Sequence changes in a minibinder against a Mucor plumbeus protein

The target is a reverse transcriptase zinc-binding domain-containing protein from Mucor plumbeus.

Target sequence, possibly one domain of the protein: MSIYNSEFYQVNCLFCLQDSETIPHFFFFCPIKSSFWTQLIDEFLWPGTTIQDIQAALTTLNFERISVKPFCPYAPTVILIIAISELWKSHWRFVVDQIPFHPNIVVSATSAALKKRFAEDHLSDFQ

Starting minibinder sequence: NLFELILDVIIDMQEDFKNMIKRYLKREKKDSEETKKFIAKAYKKQPYFLTLLSKYAIKALEEELKKKKNQ

Folding the sequences together gives this model.
């Protein structure tokens, strides 16, 4: 079932054995990117949320089916937009600066960015 | 203010990416063929992500315009 294990002998993706790095693979389905999304789901989103749910939300721009955990103060759109931007930056830091892509560190960076923007949004709401 | 969030994210990503390219060009200082290949590869991925975020911003603006038109 996995074409990565049986047919690959040329690598375009630095993280896996696919012979071309498609856009869905780049953002969602490369194993290390999937690990990032799984950890992000565990941190912020309702249990049972899948990476396919996230992909669908971002490609259709429809976040109605994405729910956050109880007491999470962030909207699903803000979480996912910041998360995919942190994934993007971390991918290129690996390629350019040789900084390893660690899913847990990228989730932490996402959390920090969310906290900062939440604080800024609260200030705007009071003015 | 979702529109401002999307713009901030786009600007931040473009500046971060530009700075990474500058570091790469300064560090490598060698034959332009390797540099050309690197930039071409990076360029193929950048438009997709910007297009995704731009579609979201446009959709948000269209929804605001519908509200005004229906009022």
């Amino acid at each position: 079932m996995s074409i990565y294990n049986s047919e690959f002998y040329q690598v375009n993706c630095l993280f896996c054995l696919q012979d071309s790095e498609t856009i869905p693979h780049f953002f969602f389905f490369c194993p290390i990117k999937s690990s990032f999304w799984t950890q992000l789901i565990d941190e912020f989103l309702w249990p049972g949320t899948t990476i396919q749910d996230i992909q669908a939300a971002l490609t259709t721009l429809n976040f109605e089916r994405i729910s956050v955990k109880p007491f999470c103060p962030y909207a699903p759109t803000v979480i996912l937009i910041i998360a995919i931007s942190e994934l993007w930056k971390s991918h290129w830091r690996f390629v350019v600066d040789q900084i390893p892509f660690h899913p847990n560190i990228v989730v932490s960076a996402t959390s920090a960015a969310l906290k900062k923007r939440f604080a800024e949004d609260h200030l705007s709401d009071f003015q | 203010n979702l529109f401002e969030l999307i713009l901030d994210v786009i600007i931040d990503m473009q500046e971060d990416f530009k700075n990474m390219i500058k570091r790469y060009l300064k560090r490598e200082k060698k034959d332009s063929e390797e540099t050309k290949k690197f930039i071409a590869k990076a360029y193929k991925k950048q438009p997709y992500f910007l297009t995704l975020l731009s579609k979201y911003a446009i959709k948000a603006l269209e929804e605001e315009l519908k509200k005004k038109k229906n009022q």

All structures and binding outcomes described here are computed predictions, and none has been measured.

The first trial applies Leu5→Tyr + Phe38→Lys + Leu52→Met to the starting binder, which serves as the parent until a variant surpasses it. Leu5 rests against target Val78, Ile82 and Arg117, Phe38 meets target Val96, and Leu52 grazes target Ile84. Predicted binding is weaker. The variant cannot be placed reliably on the target, so its contacts are unknown, though a charge beside Val96 or a bulky ring at position 5 could be responsible.

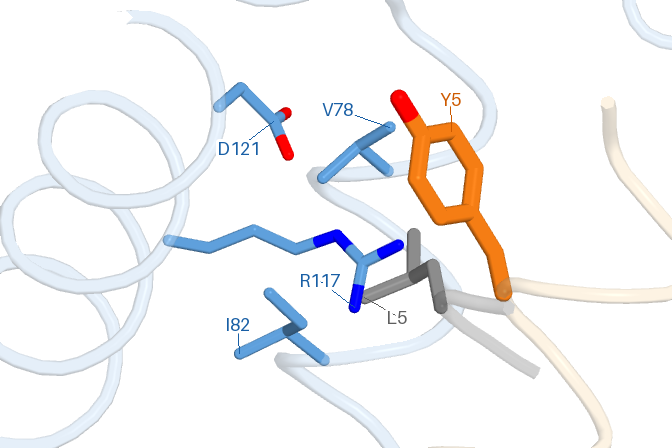
Leu5→Tyr beside target Val78, Ile82, Arg117 and Asp121, with the old side chain gray, the new one orange and target residues blue. In every panel, a dashed line is a polar contact in that particular model; the text goes by what most predictions agree on, which may be fewer bonds.

The second trial, Tyr48→Phe + Tyr56→Phe, removes the hydroxyls from rings that touch target Ile23 and Leu61, respectively. Predicted binding is essentially unchanged, and the parent stays. Phe48 adds target Phe27, and Phe56 adds target Leu58, Phe63 and Ile81. Losses elsewhere, including a hydrogen bond from binder Lys59, may offset this packing.

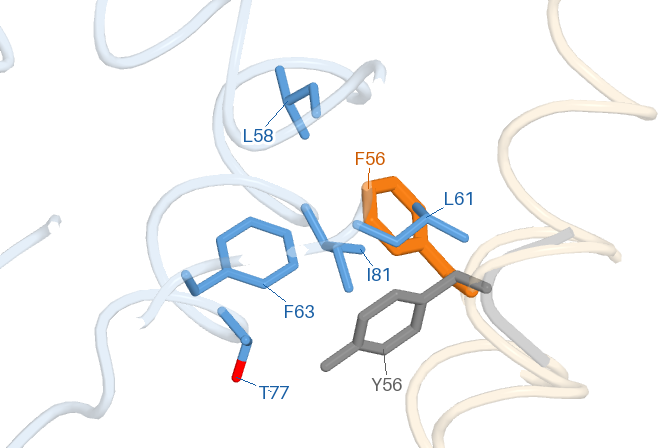
Tyr56→Phe among target Leu58, Leu61, Phe63 and Ile81.

In the third trial, Met20→Ala + Gln46→Asp, the methionine lies across target Trp92 and Val96 and the glutamine against target Trp88. The modelled interface improves, and both mutations are kept. Ala20 retains only Val96, while Asp46 scarcely reaches Trp88, so the contacts do not explain the gain.

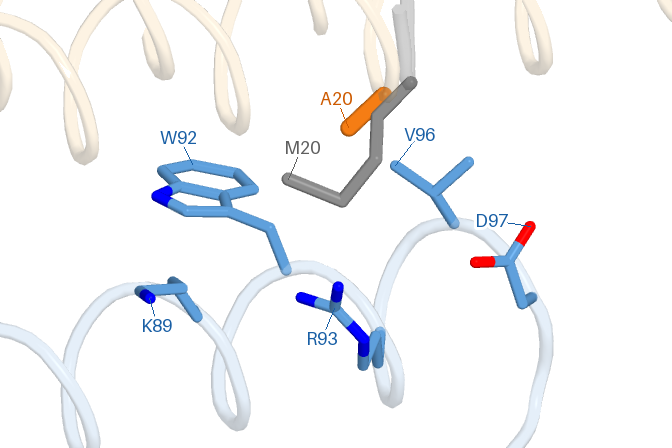
Met20→Ala near target Trp92, Arg93 and Val96.

The fourth trial, Glu4→Gln + Met13→Ser, changes a glutamate with no lasting target contact and a methionine resting on target Ser85 and Trp88. Predicted binding is stronger, making this the parent. Gln4 remains free and Ser13 touches the target only lightly, but binder Phe49, Leu52 and Tyr56 gain contacts with target Ser85, Leu58 and Ile81, respectively. A smaller residue on the first helix may let the second settle closer.

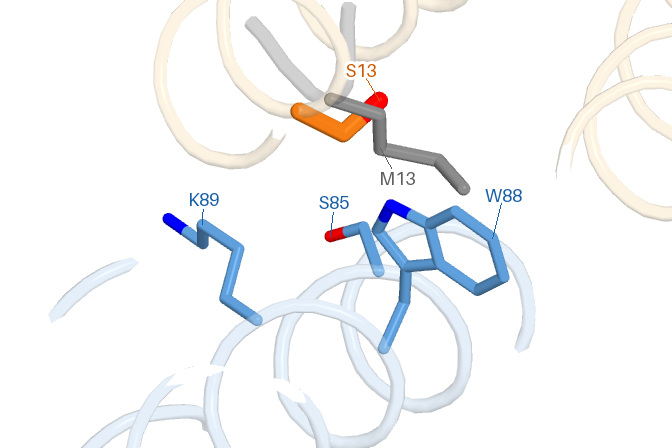
Met13→Ser beside target Ser85, Trp88 and Lys89.

The fifth trial is Val9→Ala + Asp12→Glu + Arg27→Ser. Val9 touches target Ile81, Asp12 forms a salt bridge with target Lys89, and Arg27 hydrogen-bonds to the backbone of target Val96. The modelled interface deteriorates sharply, and no dependable arrangement of the complex emerges. Disturbing three contacts along one helix may be too much, even with the charge at position 12 preserved.

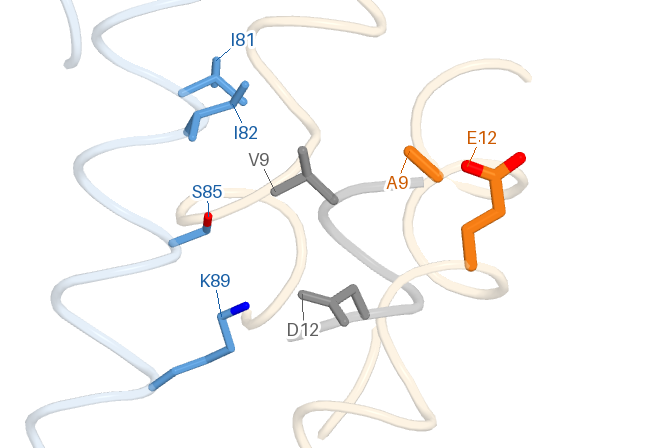
Val9→Ala and Asp12→Glu, laid onto the parent's pose, near target Ile81, Ser85 and Lys89.

Asp8→Tyr + Ser13→Leu + Lys45→Asn make up the sixth trial. Asp8 pairs with target Arg117, and Ser13 skims target Ser85, Trp88 and Lys89. Lys45 pairs with target Glu21 while lying along Ile23, Phe26, Trp88 and Trp92. Predicted binding is far weaker, and the binder's placement becomes uncertain. Removing two salt bridges and restoring bulk at position 13 are both plausible causes.

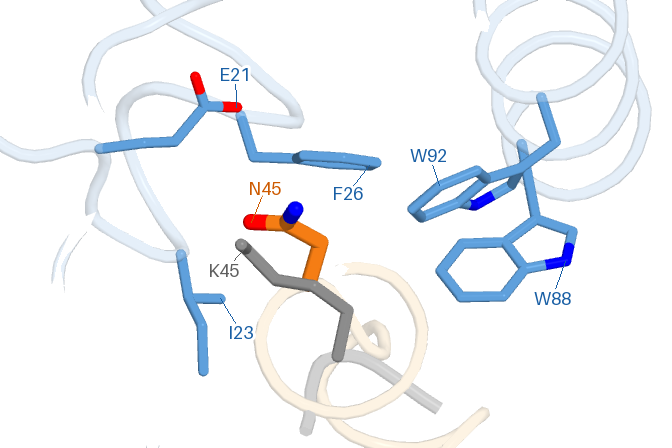
Lys45→Asn among target Glu21, Ile23, Phe26, Trp88 and Trp92.

The seventh trial, Phe49→Ile + Tyr56→Phe, alters two rings on the second helix. Phe49 contacts target Phe27, Ile84, Ser85 and Trp88, and Tyr56 contacts target Leu61, Phe63, Thr77 and Ile81. The modelled interface holds level, and neither mutation is kept. Ile49 retains Phe27 and Trp88, while Phe56 exchanges Thr77 for target Leu58. Both sites appear to tolerate another hydrophobic side chain.

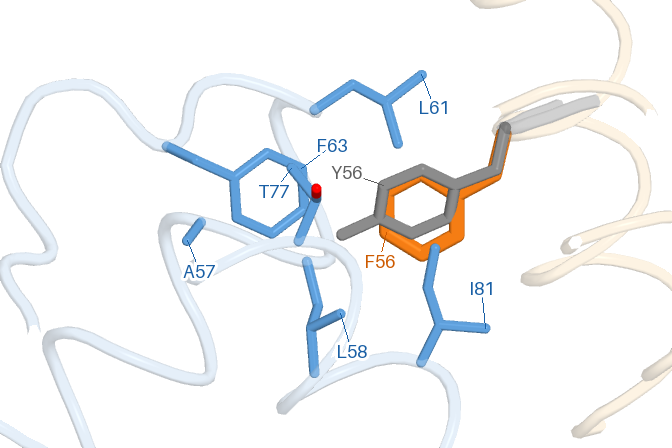
Tyr56→Phe near target Leu58, Leu61, Phe63, Thr77 and Ile81.

The eighth trial introduces Asp16→Leu + Phe38→Ile + Lys55→Ile. Asp16 lies against target Lys89 and pairs with Arg93, Phe38 covers target Trp92, Val95 and Val96, and Lys55 brushes target Leu61. Much weaker predicted binding follows, with no trustworthy model of the new contacts. Leucine cannot balance the target's positive charges, and isoleucine probably covers less surface than the ring did.

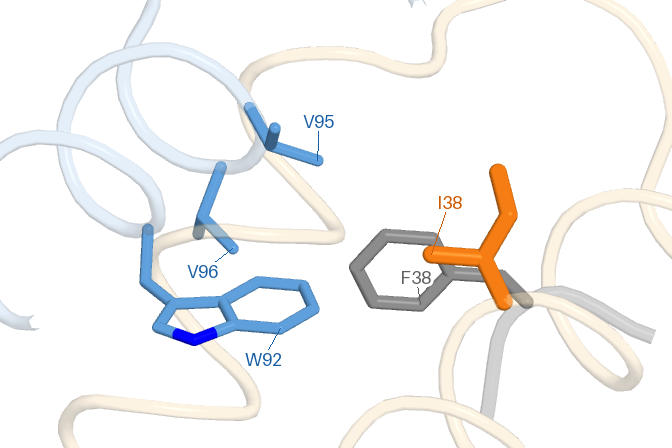
Phe38→Ile, laid onto the parent's pose, beside target Trp92, Val95 and Val96.

In the ninth trial, Ile11→Pro + Tyr56→Leu, the isoleucine has no persistent target contact, whereas the tyrosine occupies the patch around target Leu61 and Ile81. The modelled interface deteriorates severely, leaving the binder without a well-defined position. Proline lacks the backbone hydrogen that a helix needs and is the likelier cause, although the two mutations are not tested apart.

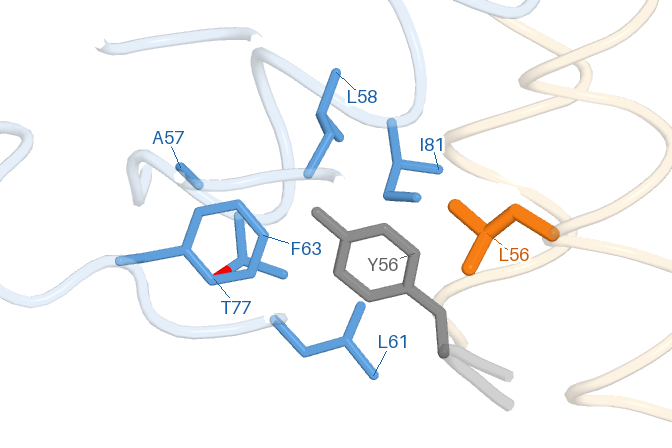
Tyr56→Leu, laid onto the parent's pose, near target Leu58, Leu61, Phe63 and Ile81.

The tenth trial, Glu34→Asp + Lys41→Arg + Lys55→Arg, preserves every charge. Glu34 has no regular partner on the target, Lys41 hydrogen-bonds to the backbone of target Gln10, and Lys55 only just reaches target Leu61. Predicted binding is much stronger, and all three mutations enter the parent. Asp34 stays free, but Arg41 bonds to the backbone of target Asn12 and forms a salt bridge with target Glu21. Arg55 lies on target Leu61 and bonds to the backbone of Thr59. Arginine's longer reach and multiple hydrogen-bond donors probably suit these backbone sites.

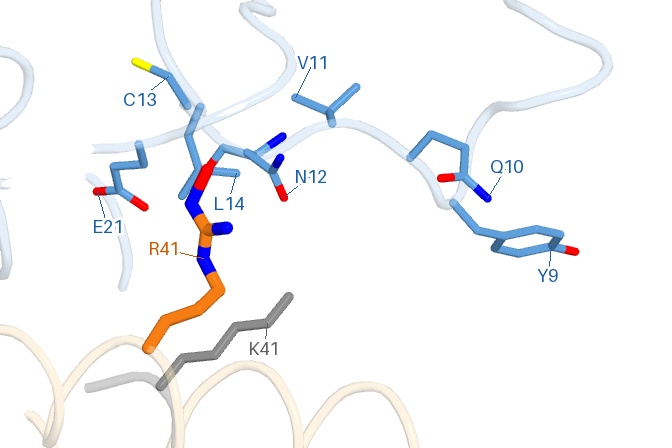
Lys41→Arg beside target Gln10, Val11, Asn12, Leu14 and Glu21.

The eleventh trial is Asp46→Phe + Arg55→Phe. Asp46 now rests on target Trp88, and Arg55 engages target Thr59 and Leu61. Predicted binding is far weaker. The new rings keep the contacts with Trp88 and Leu61, but Phe55 cannot hydrogen-bond to Thr59. That loss may matter, as may the added bulk at position 46.

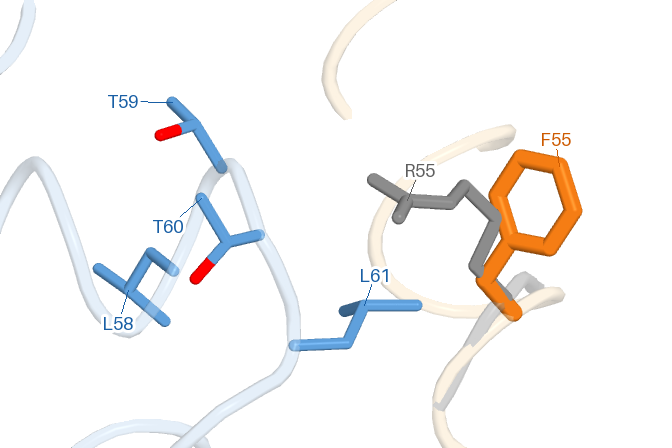
Arg55→Phe beside target Leu58, Thr59, Thr60 and Leu61.

The twelfth trial, Leu5→Phe + Arg55→Lys, enlarges a leucine touching target Val78 and Arg117 and returns the partner of target Thr59 to lysine. The modelled interface deteriorates. Phe5 adds target Ile81 and Ile82, while Lys55 loses the hydrogen bond and most of its contact with target Leu61. Positive charge alone may be insufficient at position 55, or a ring may fit poorly at position 5.

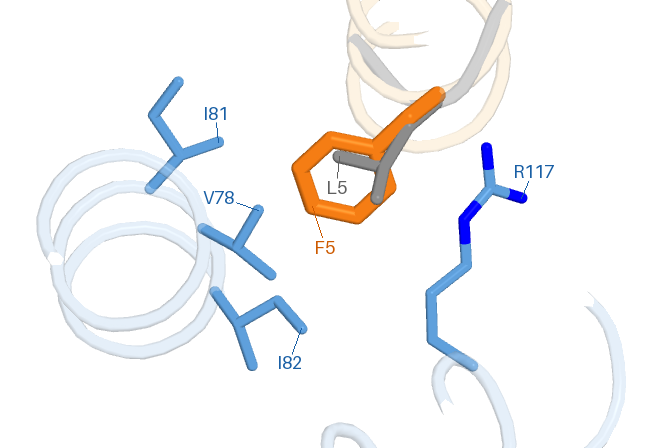
Leu5→Phe among target Val78, Ile81, Ile82 and Arg117.

Tyr24→Gln + Arg55→Ser, the thirteenth trial, replaces a ring lying on target Val96 and the arginine at target Thr59 and Leu61. The result is weaker predicted binding. Gln24 still meets Val96, but Ser55 misses Thr59 and hardly touches Leu61. This again suggests a role for arginine's reach, although each replacement of Arg55 comes with a second mutation.

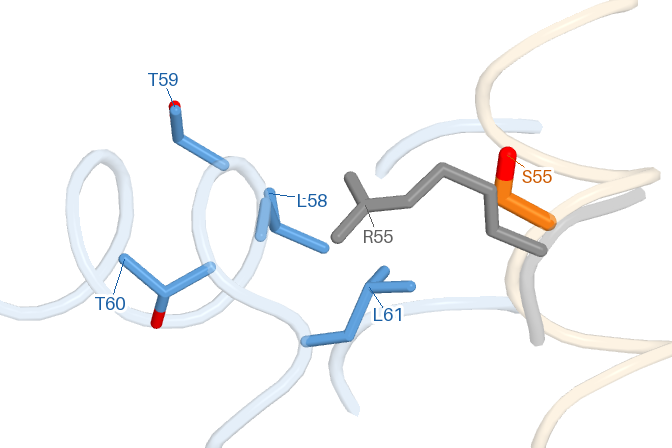
Arg55→Ser beside target Leu58, Thr59, Thr60 and Leu61.

The fourteenth trial combines Lys45→Tyr + Tyr56→Ser. Lys45 pairs with target Glu21 and lies along Ile23, Phe26 and Trp88, while Tyr56 spans target Leu58, Leu61, Phe63, Thr77 and Ile81. The modelled interface improves, and the variant becomes the parent. Tyr45 keeps the lysine's neighbours and hydrogen-bonds to Glu21. Ser56 gives up most of its packing, and neither binder position 41 nor 45 retains a salt bridge to Glu21. A ring may suit the largely aromatic site around position 45 well enough to outweigh these losses.

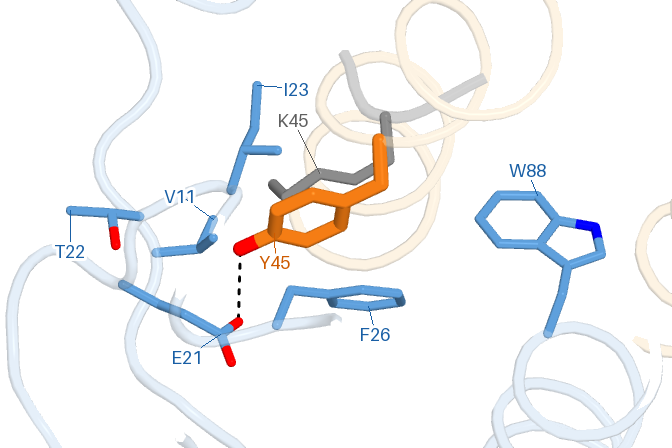
Lys45→Tyr among target Glu21, Ile23, Phe26 and Trp88.

In the fifteenth trial, Leu2→Trp + Phe17→Tyr, the leucine touches target Thr77 and the phenylalanine lies against target Trp88 and Trp92. Predicted binding is weaker. Trp2 adds target Val78 and Ile81, binder Val9 loses Ile81, and Tyr17 keeps both tryptophans. The large indole may displace Val9, or the new hydroxyl may be costly to bury.

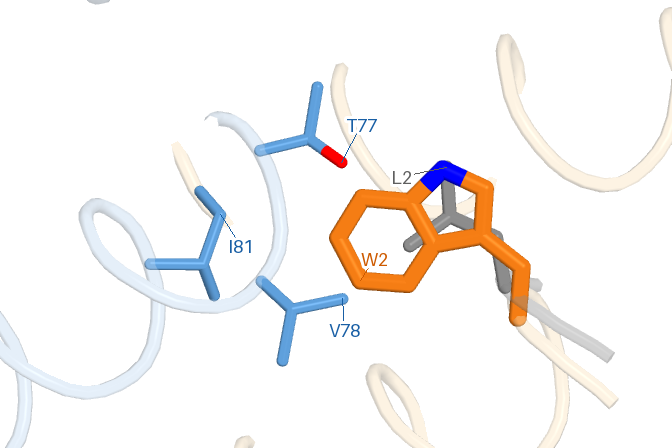
Leu2→Trp near target Thr77, Val78 and Ile81.

The seventeen-residue stretch just probed is changed again in the sixteenth trial, Asn1→Gly + Leu2→Met. Asn1 has no stable target contact, and Leu2 rests on target Thr77. Predicted binding is about the same, so the parent stands. Gly1 makes a backbone hydrogen bond to target Arg117 and Met2 adds target Val78, but binder Arg41 loses its bond to target Asn12. These changes may cancel.

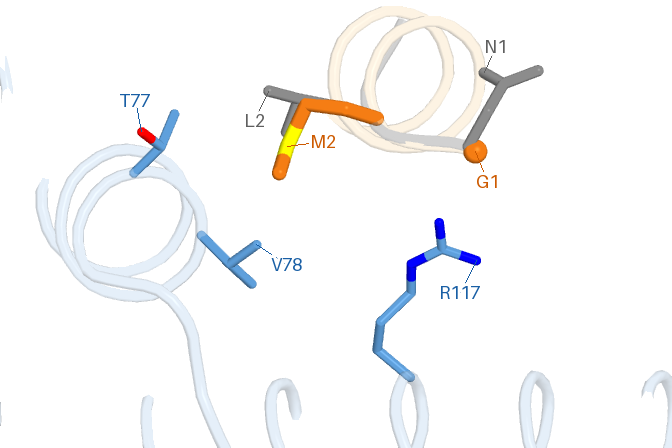
Asn1→Gly and Leu2→Met near target Thr77, Val78 and Arg117.

The seventeenth trial is Asp46→Glu + Lys59→Glu. Asp46 touches target Trp88, and Lys59 lies on target Leu61 and hydrogen-bonds to its backbone. The modelled interface neither improves nor deteriorates appreciably, and the parent is retained. Both glutamates preserve the packing, and the lost hydrogen bond seems to contribute little.

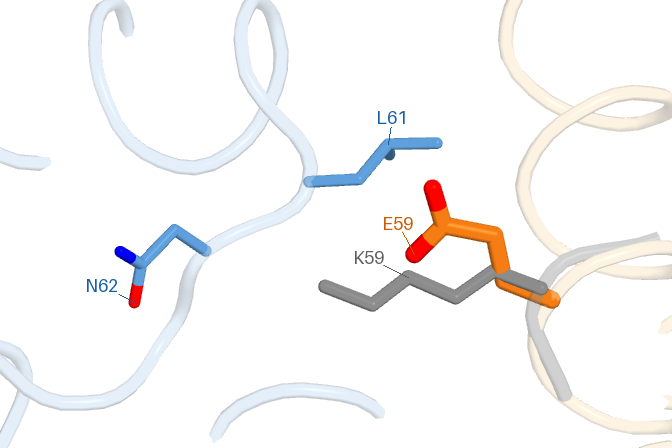
Lys59→Glu beside target Leu61 and Asn62.

The best design overall comes from the fourteenth trial, and its predicted binding is much stronger than that of the start, with a confidently modelled interface. It carries Glu4→Gln + Met13→Ser + Met20→Ala + Glu34→Asp + Lys41→Arg + Lys45→Tyr + Gln46→Asp + Lys55→Arg + Tyr56→Ser.

Final sequence: NLFQLILDVIIDSQEDFKNAIKRYLKREKKDSEDTKKFIARAYKYDPYFLTLLSRSAIKALEEELKKKKNQ

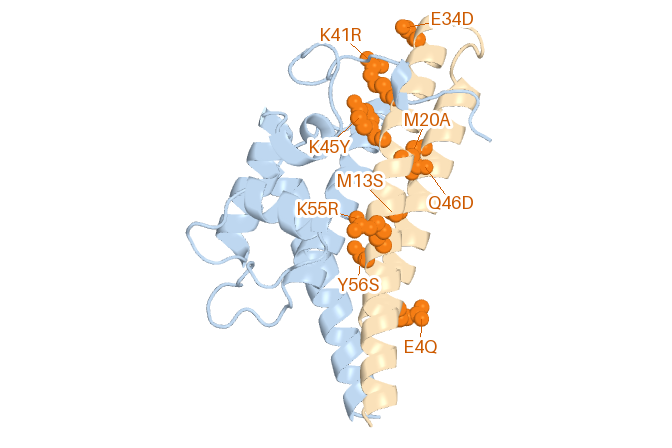
The final complex, with the target pale blue, the binder pale orange and side chains that differ from the start as orange spheres.

Against this target, the predictions favor two helices that cover the hydrophobic surface around target Trp88, Trp92, Val96 and Ile81. Binder Phe17, Phe38, Tyr45, Tyr48 and Phe49 supply rings, although isoleucine appears tolerable at 49, and binder Leu5, Val9 and Leu53 supply aliphatic packing. Small residues are favored at binder positions 13 and 20, and position 56 need not be large. The favored polar contacts are binder Asp12 and Asp16 facing target Lys89 and Arg93, and arginines at 41 and 55 reaching target Asn12 and the backbone of Thr59. The predictions disfavor proline within a helix, aromatic replacements at binder positions 2 and 5, and loss of Phe38, Arg55 or the first helix's salt bridges. Because every trial changes several residues, each of these preferences remains an inference about its position.